Substitutions in a nanobody directed at a Vagococcus LexA family protein

Target, a LexA family protein from Vagococcus: MNKANSEPTDKMVNVLEVISNFIDDEGYPPSIRDLCDLCFLKSTSAVHQYLDRLESRELIIRIPKVSRGLTITEKGKDILKQKNLASAENTN

Starting nanobody, numbered sequentially along the chain: EVKLVESGGGLVQPGGSLRLSCAASGSTFRPPITGWYRQTPGKQRDLVADISILGTTNYGDSVKGRFTISRDNTKNTVYLQMNSLKPEDTAVYYCYGKRSRDSEYWGQGTQVTVSS

In silico complex, binder last:
Amino acid sequence: MNKANSEPTDKMVNVLEVISNFIDDEGYPPSIRDLCDLCFLKSTSAVHQYLDRLESRELIIRIPKVSRGLTITEKGKDILKQKNLASAENTN
Amino acid sequence: EVKLVESGGGLVQPGGSLRLSCAASGSTFRPPITGWYRQTPGKQRDLVADISILGTTNYGDSVKGRFTISRDNTKNTVYLQMNSLKPEDTAVYYCYGKRSRDSEYWGQGTQVTVSS
Repeated sequence: MNKANSEPTDKMVNVLEVISNFIDDEGYPPSIRDLCDLCFLKSTSAVHQYLDRLESRELIIRIPKVSRGLTITEKGKDILKQKNLASAENTN
Repeated sequence: EVKLVESGGGLVQPGGSLRLSCAASGSTFRPPITGWYRQTPGKQRDLVADISILGTTNYGDSVKGRFTISRDNTKNTVYLQMNSLKPEDTAVYYCYGKRSRDSEYWGQGTQVTVSS
């Protein structure tokens, strides 16, 4: 198995999926407030912690000082693809 | 097109239990928020319970301690365990999912009737 710093937690992957679904549905990235609302997070600080962890693993890129300035990287898309494949196998 | 399908409704005596299930069909849809509302004739839908993809739950005041919501993200299914049922719990129960700010999905509803 790989080292802990190379794999995101299930909760991190869940937040990444929320971001991806939001972009697919709305055509633009979610704000910090959108993520608070959609994940039932109590503070913008909690959202920033998730985004920091995702960014440190290169799953997203953030644009400083830009509202909704985030994108999912190809590595981030690969993680979500692997999660969906694993979920399909588990339901069989 | 995503379709939400409720099951588990029915007629039960006061004090009894039911377990509602809701499954999404037609996609690998895993909404960040999913849950249950209920409606009696002539009233607006009221929140029963919802749960986020991170597992955080909210309950309506009248069902706290009696109802439990859970979700299985691998099966894309949400459950509502309803214990200690009362006549005032009689309603149509609707499953819903919220994928984004402007994207909500609702089921057709399942009737729960609590009567002796």

All structures and outcomes below were computed by prediction, and none was measured in an assay.

1. The first design carried p.Pro32Ile/p.Ser103Gly. Pro32 in CDR1 lay against target Val18 and Leu38, while Ser103 in CDR3 grazed target Asp25 and Glu26. The pair was predicted to make little difference and was not retained. Ile32 kept the hydrophobic partners of proline, Gly103 made no lasting contact, and nearby CDR3 contacts showed both gains and losses.

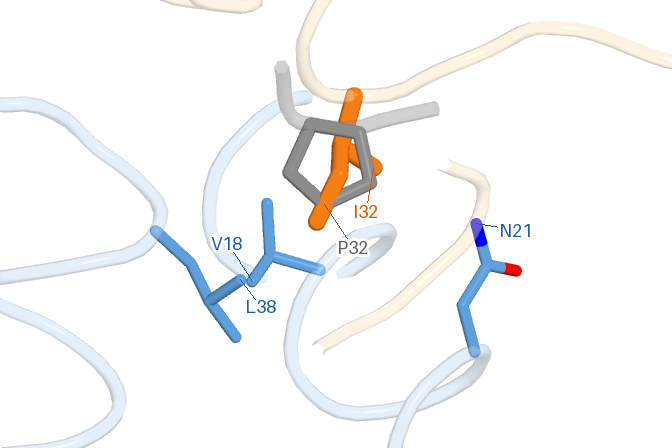
The p.Pro32Ile site, with the old side chain in gray, the new one in orange and target Val18, Asn21 and Leu38 in blue. These views use one predicted model apiece and draw its polar contacts as dashes; the discussion ignores those that don't recur across predictions.

2. The binder was altered by p.Asp102Thr. Asp102 in CDR3 hydrogen-bonded through its backbone to target Glu26, placing like charges close together. The predicted grip tightened, and this became the working design. Thr102 kept the backbone bond and added another hydrogen bond to Glu26, so a neutral hydroxyl probably turned repulsion into attraction. Binder Ser103 also gained a hydrogen bond to target Asp25.

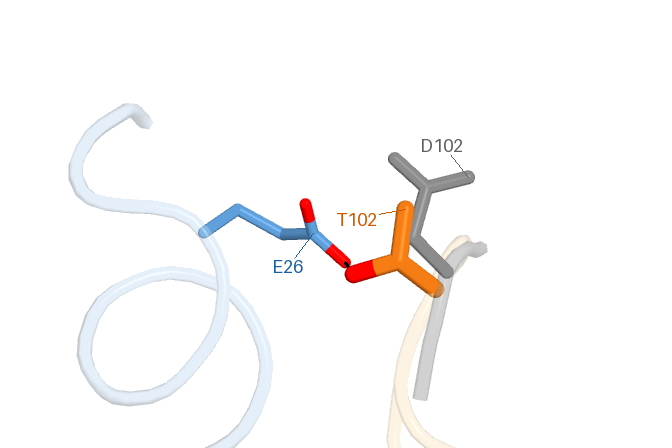
The p.Asp102Thr substitution beside target Glu26.

3. In p.Ile33Leu/p.Ser100Leu, Ile33 of CDR1 had rested on target Leu38 and Phe40, and Ser100 of CDR3 on target Phe22, Asp25 and Glu26, hydrogen-bonding to the last. Predicted recognition deteriorated sharply, and the pair was discarded. No reliable binding arrangement emerged. Leucine at 100 may have been too bulky and nonpolar, although the two effects could not be separated.

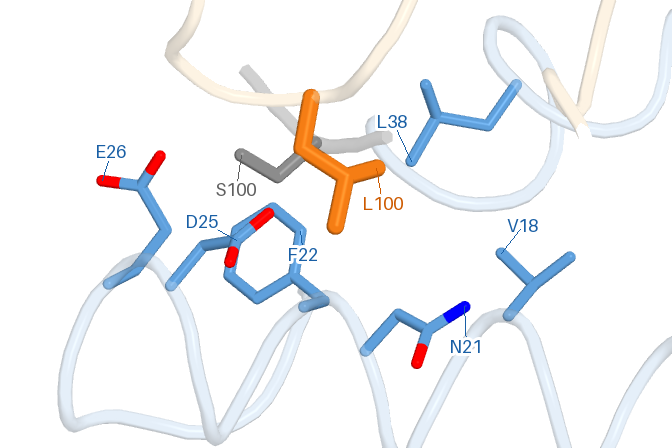
The p.Ser100Leu site with target residues including Phe22, Asp25 and Glu26.

4. Next came p.Phe29Asp/p.Ser52Asp. Phe29 in CDR1 touched target Glu17, Asn21 and Asn84, while Ser52 in CDR2 met target Cys39 and Phe40 and hydrogen-bonded to the Cys39 backbone. The binder was expected to bind far less tightly, and neither substitution was kept. The complex could not be placed with confidence. Either carboxylate might have been responsible, one by approaching Glu17 and the other by meeting a largely nonpolar surface.

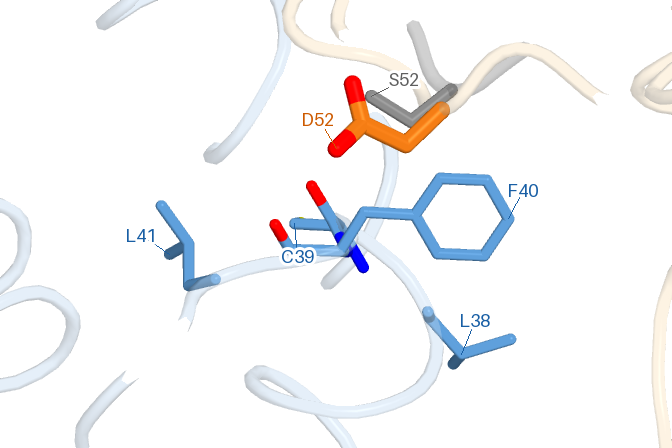
The p.Ser52Asp variant laid onto the earlier design's pose, beside target Leu38, Cys39, Phe40 and Leu41.

5. The design p.Arg30Lys/p.Ser52Phe changed Ser52 together with CDR1 Arg30, which formed a salt bridge to target Glu17 and hydrogen bonds to Glu17, Asn21, Asn84 and Ser87. It was likely a major setback and was dropped. Lys30 held no stable contact. Phe52 still touched target Cys39 and Phe40 but lacked the hydrogen bond, and binder Ile33 and Asp50 lost Phe40, which suggested crowding by the ring.

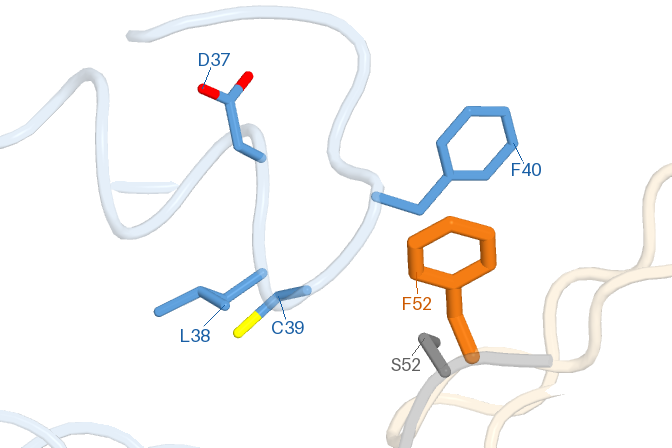
The p.Ser52Phe site with target Asp37, Leu38, Cys39 and Phe40.

6. The binder was altered by p.Thr56Ile/p.Ser103Val. Thr56 in CDR2 lay on target Phe40, and Ser103 hydrogen-bonded to target Asp25. The modelled grip strengthened, and both substitutions entered the working design. Ile56 stayed on Phe40, plausibly a better partner for an aromatic ring than polar threonine. Val103 touched Asp25 without the hydrogen bond, while binder Ser100 gained one to that residue. Neither substitution could be credited alone.

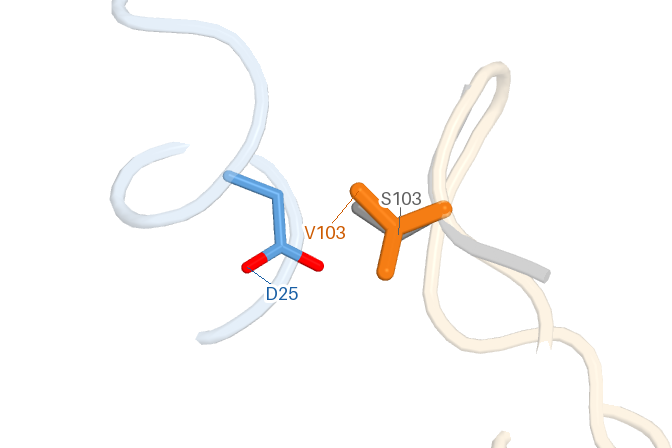
The p.Ser103Val substitution beside target Asp25.

7. The substitution p.Arg101Leu removed a CDR3 arginine that formed a salt bridge with target Asp34 and a hydrogen bond with Tyr28, but also lay near the positive target Arg68. Recognition was predicted to continue much as before, and arginine stayed. Leu101 preserved the packing on target Phe22 and the backbone bond to Glu26. Relief from repulsion may have offset the lost polar contacts.

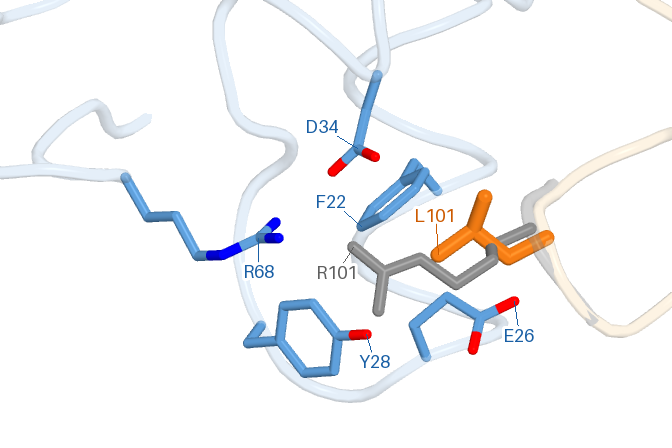
The p.Arg101Leu site with target Phe22, Glu26, Tyr28, Asp34 and Arg68.

8. In p.Arg30Asn, the outgoing arginine paired with target Glu17, hydrogen-bonded to Asn84 and Ser87, and sat near the like charge of Lys83. The binder was expected to bind about as tightly, and the working design stood. Asn30 made only a hydrogen bond to Glu17, suggesting that the larger arginine network contributed little overall.

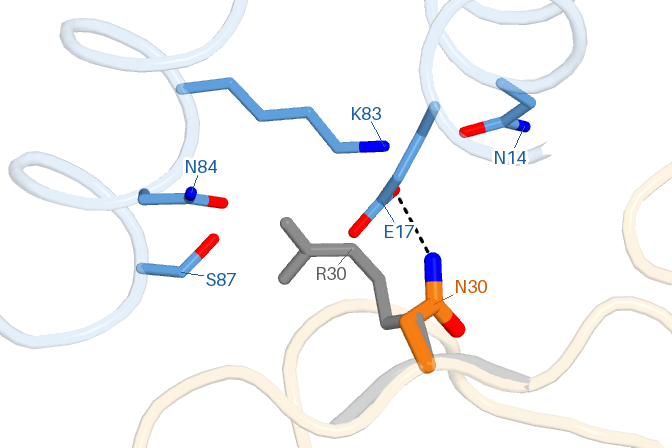
The p.Arg30Asn site with target residues including Glu17, Lys83, Asn84 and Ser87.

9. The substitution p.Ser100Gln lengthened a residue that lay on target Phe22 and hydrogen-bonded to both Asp25 and Glu26. It was a predicted setback and was rejected. Gln100 merely brushed these residues, while binder Lys98 lost target Leu38 and binder Arg99 lost target Asn21. Since glutamine is also polar, size seemed to matter: a short side chain probably let CDR3 sit close to the target.

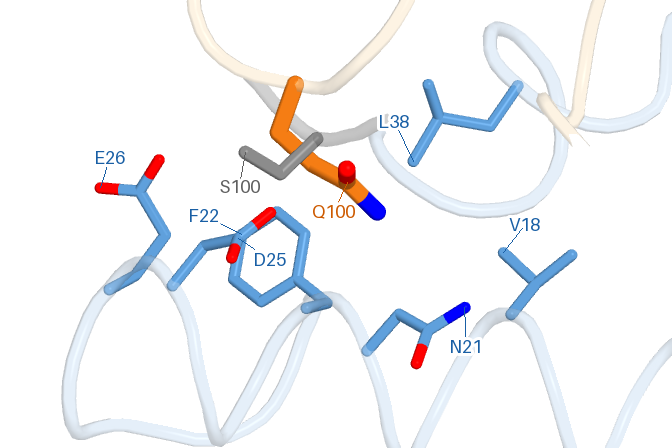
The p.Ser100Gln site with target residues including Asn21, Phe22, Asp25, Glu26 and Leu38.

10. The binder was altered by p.Ser52Phe alone, replacing the serine bonded to the target Cys39 backbone. Its computed grip loosened, so serine was retained. Phe52 touched target Leu38, Cys39 and Phe40, but the hydrogen bond vanished and binder Ile33 and Asp50 again lost Phe40. The added bulk apparently displaced useful packing. The decline was smaller than in design 5, which also carried p.Arg30Lys and had a different parent.

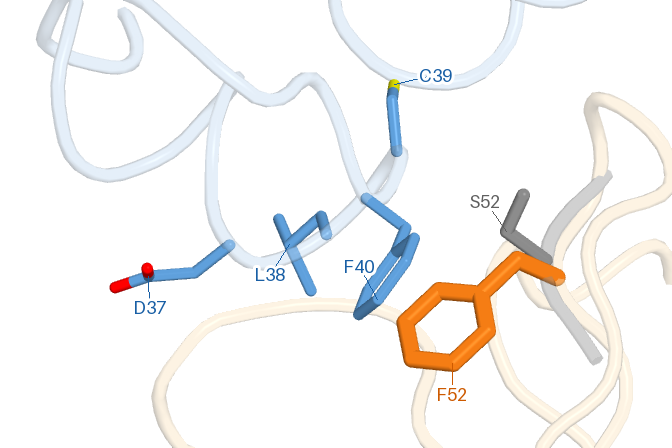
The p.Ser52Phe substitution beside target Asp37, Leu38, Cys39 and Phe40.

11. The design p.Ile53Thr/p.Leu54Asp changed adjacent CDR2 residues. Ile53 rested on target Asn14 and bonded to it through the backbone, while Leu54 nestled among target Lys11, Val15, Cys39, Leu41 and Tyr50. Predicted recognition deteriorated severely, and the pair was abandoned. The binder shifted, and neither new residue held a contact. Burying a carboxylate in a mostly hydrophobic pocket was a plausible cause, though p.Leu54Asp was not tested alone.

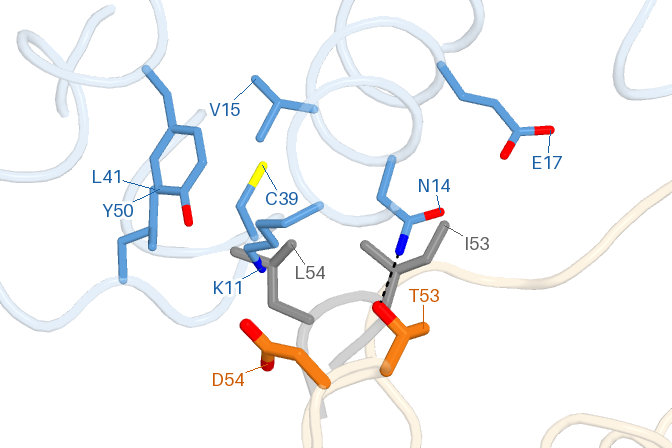
The p.Ile53Thr/p.Leu54Asp sites with target residues including Lys11, Asn14, Val15, Cys39, Leu41 and Tyr50.

12. With p.Arg30Gly, the side chain reaching target Glu17, Lys83, Asn84 and Ser87 was removed entirely. The binder was expected to hold about as well, and the substitution was not adopted. Gly30 had no persistent partner, but binder Phe29 now lay against target Glu17 and may have partly compensated.

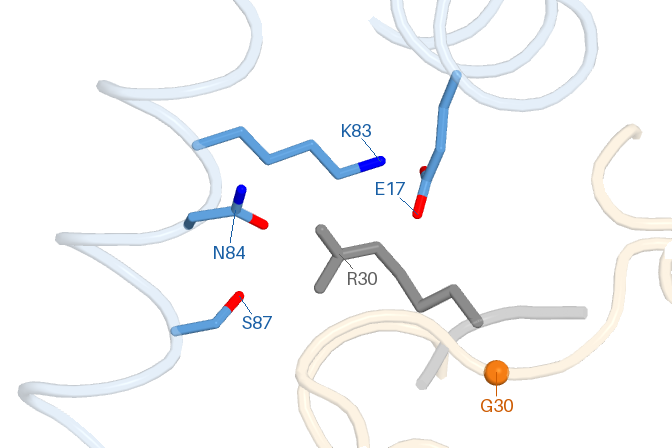
The p.Arg30Gly site with target Glu17, Lys83, Asn84 and Ser87.

13. The substitution p.Thr28Ser took a methyl group from a CDR1 residue touching target Ser87 and Ala88. It was predicted to be roughly neutral, and threonine remained. Ser28 lost both contacts, implying that this peripheral packing mattered little.

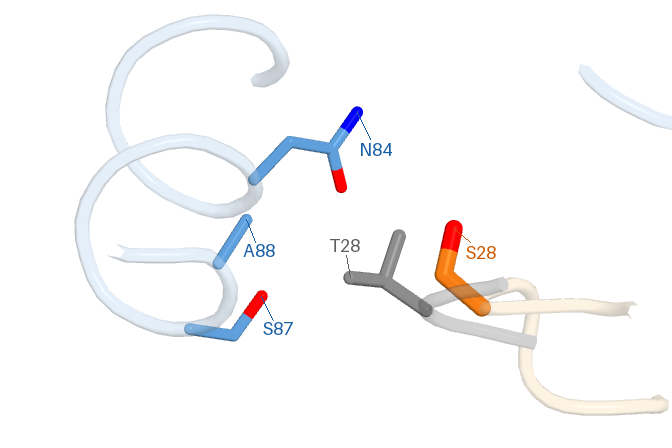
The p.Thr28Ser site with target Asn84, Ser87 and Ala88.

14. The binder was altered by p.Pro32Ala, at the CDR1 position facing target Val18 and Leu38. The predicted grip tightened, and this became the working design. Ala32 kept both partners, binder Ile53 gained target Val18, and binder Thr28 left target Ser87 and Ala88. These contacts did not fully explain the gain. A smaller residue may have let the loops settle, consistent with the lack of benefit from isoleucine in the paired design 1.

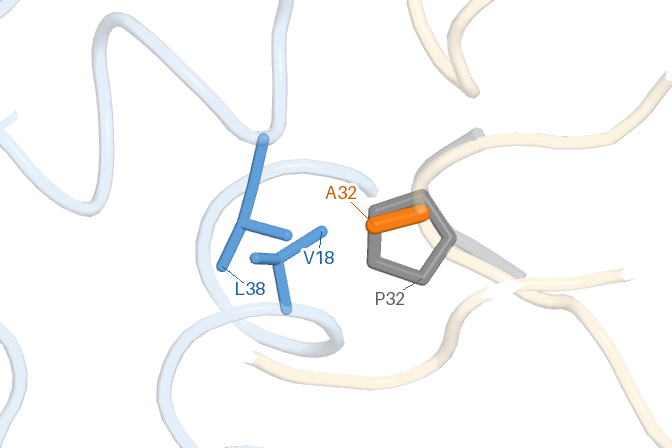
The p.Pro32Ala substitution beside target Val18 and Leu38.

15. The substitution p.Ile56Val shortened the CDR2 side chain lying on target Phe40. Modelled recognition continued essentially unaltered, and isoleucine was kept. Val56 still met the ring, so either branched hydrophobic residue appeared sufficient.

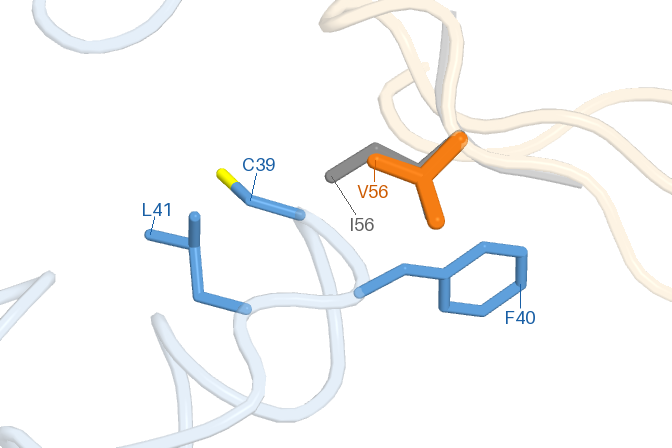
The p.Ile56Val site with target Cys39, Phe40 and Leu41.

16. With p.Arg30Lys alone, the arginine paired with target Glu17 gave way to another cation. The binder was expected to bind about as tightly, leaving the working design unchanged. Lys30 touched Glu17 without a salt bridge, bonded through its backbone to target Asn21 and remained near Lys83. This tolerance, albeit in a later background, pointed to Phe52 or the combination as the problem in design 5.

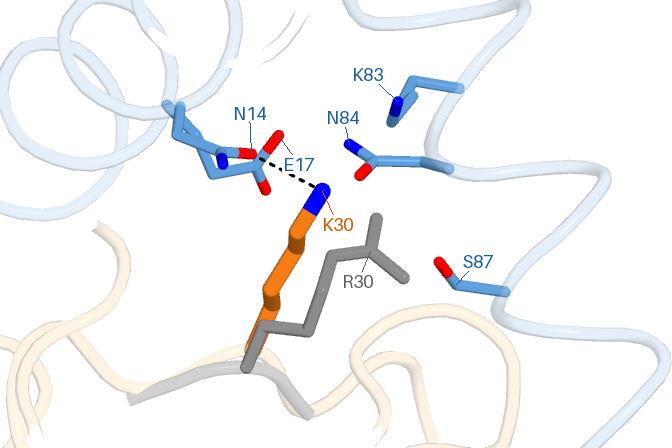
The p.Arg30Lys site with target residues including Glu17, Lys83, Asn84 and Ser87.

17. The substitution p.Arg30Ser put a small hydroxyl residue in place of the arginine spanning target Glu17, Lys83, Asn84 and Ser87. It was likely neutral for binding and was not carried forward. Ser30 only skimmed target Glu17 and Asn21. As with asparagine and glycine, escaping repulsion from Lys83 may have balanced the lost salt bridge.

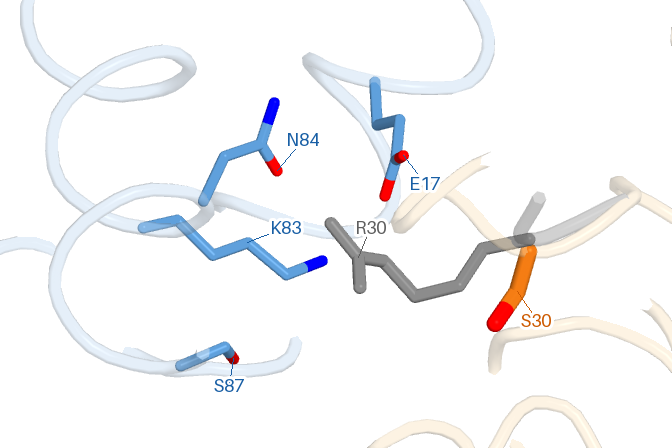
The p.Arg30Ser site with target Glu17, Lys83, Asn84 and Ser87.

18. The binder was altered by p.Arg30Ser/p.Gly55Asn, changing the partner of target Glu17 and a CDR2 glycine with no regular target contact. Its predicted grip stayed about the same, and the working design was retained. Ser30 now hydrogen-bonded to Glu17, while Asn55 remained unengaged, suggesting that neither position limited binding.

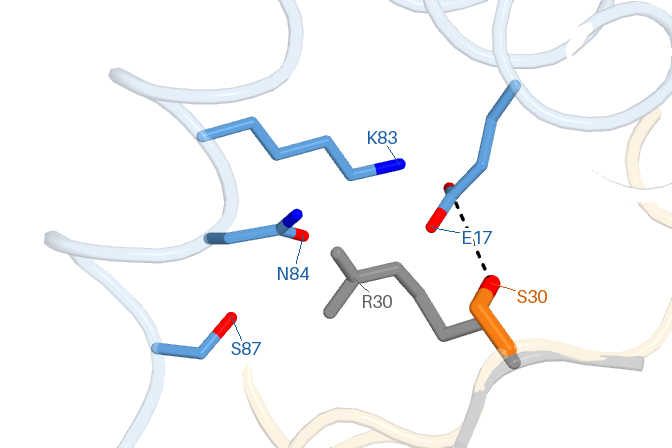
The p.Arg30Ser substitution of this pair, with target Glu17, Lys83, Asn84 and Ser87.

The best design overall was design 14, carrying p.Pro32Ala/p.Thr56Ile/p.Asp102Thr/p.Ser103Val. Its interface was modelled with confidence, and it was predicted to bind far better than the starting nanobody.

Final sequence: EVKLVESGGGLVQPGGSLRLSCAASGSTFRPAITGWYRQTPGKQRDLVADISILGITNYGDSVKGRFTISRDNTKNTVYLQMNSLKPEDTAVYYCYGKRSRTVEYWGQGTQVTVSS

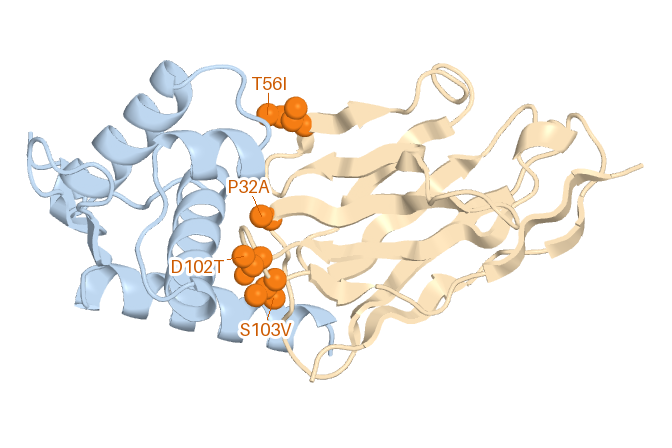
The whole final complex, with the target in pale blue, the binder in pale orange and the side chains that differ from the start as orange spheres.

The predictions favored a binder that covered a hydrophobic surface and an adjoining acidic patch. On the hydrophobic side, they favored alanine at 32 against target Val18 and Leu38, isoleucine or valine at 56 against target Phe40, and a small serine at 52 bonded to the target Cys39 backbone. Binder Ile33, Ile53 and the pocket-filling Leu54 also appeared worth preserving, although each was changed only as part of a pair.

At target Asp25 and Glu26, the predictions favored short, neutral hydrogen-bonding residues, namely Ser100 and Thr102. These sat beside Val103 and an Arg99 salt bridge to Asp25 that was never tested by substitution. Binder positions 28, 30, 55 and 101 tolerated the replacements tried, even where a salt bridge was lost. The predictions argued against bulk at 52 or 100, a negative charge facing target Glu26 and, less certainly, carboxylates at 29, 52 or 54.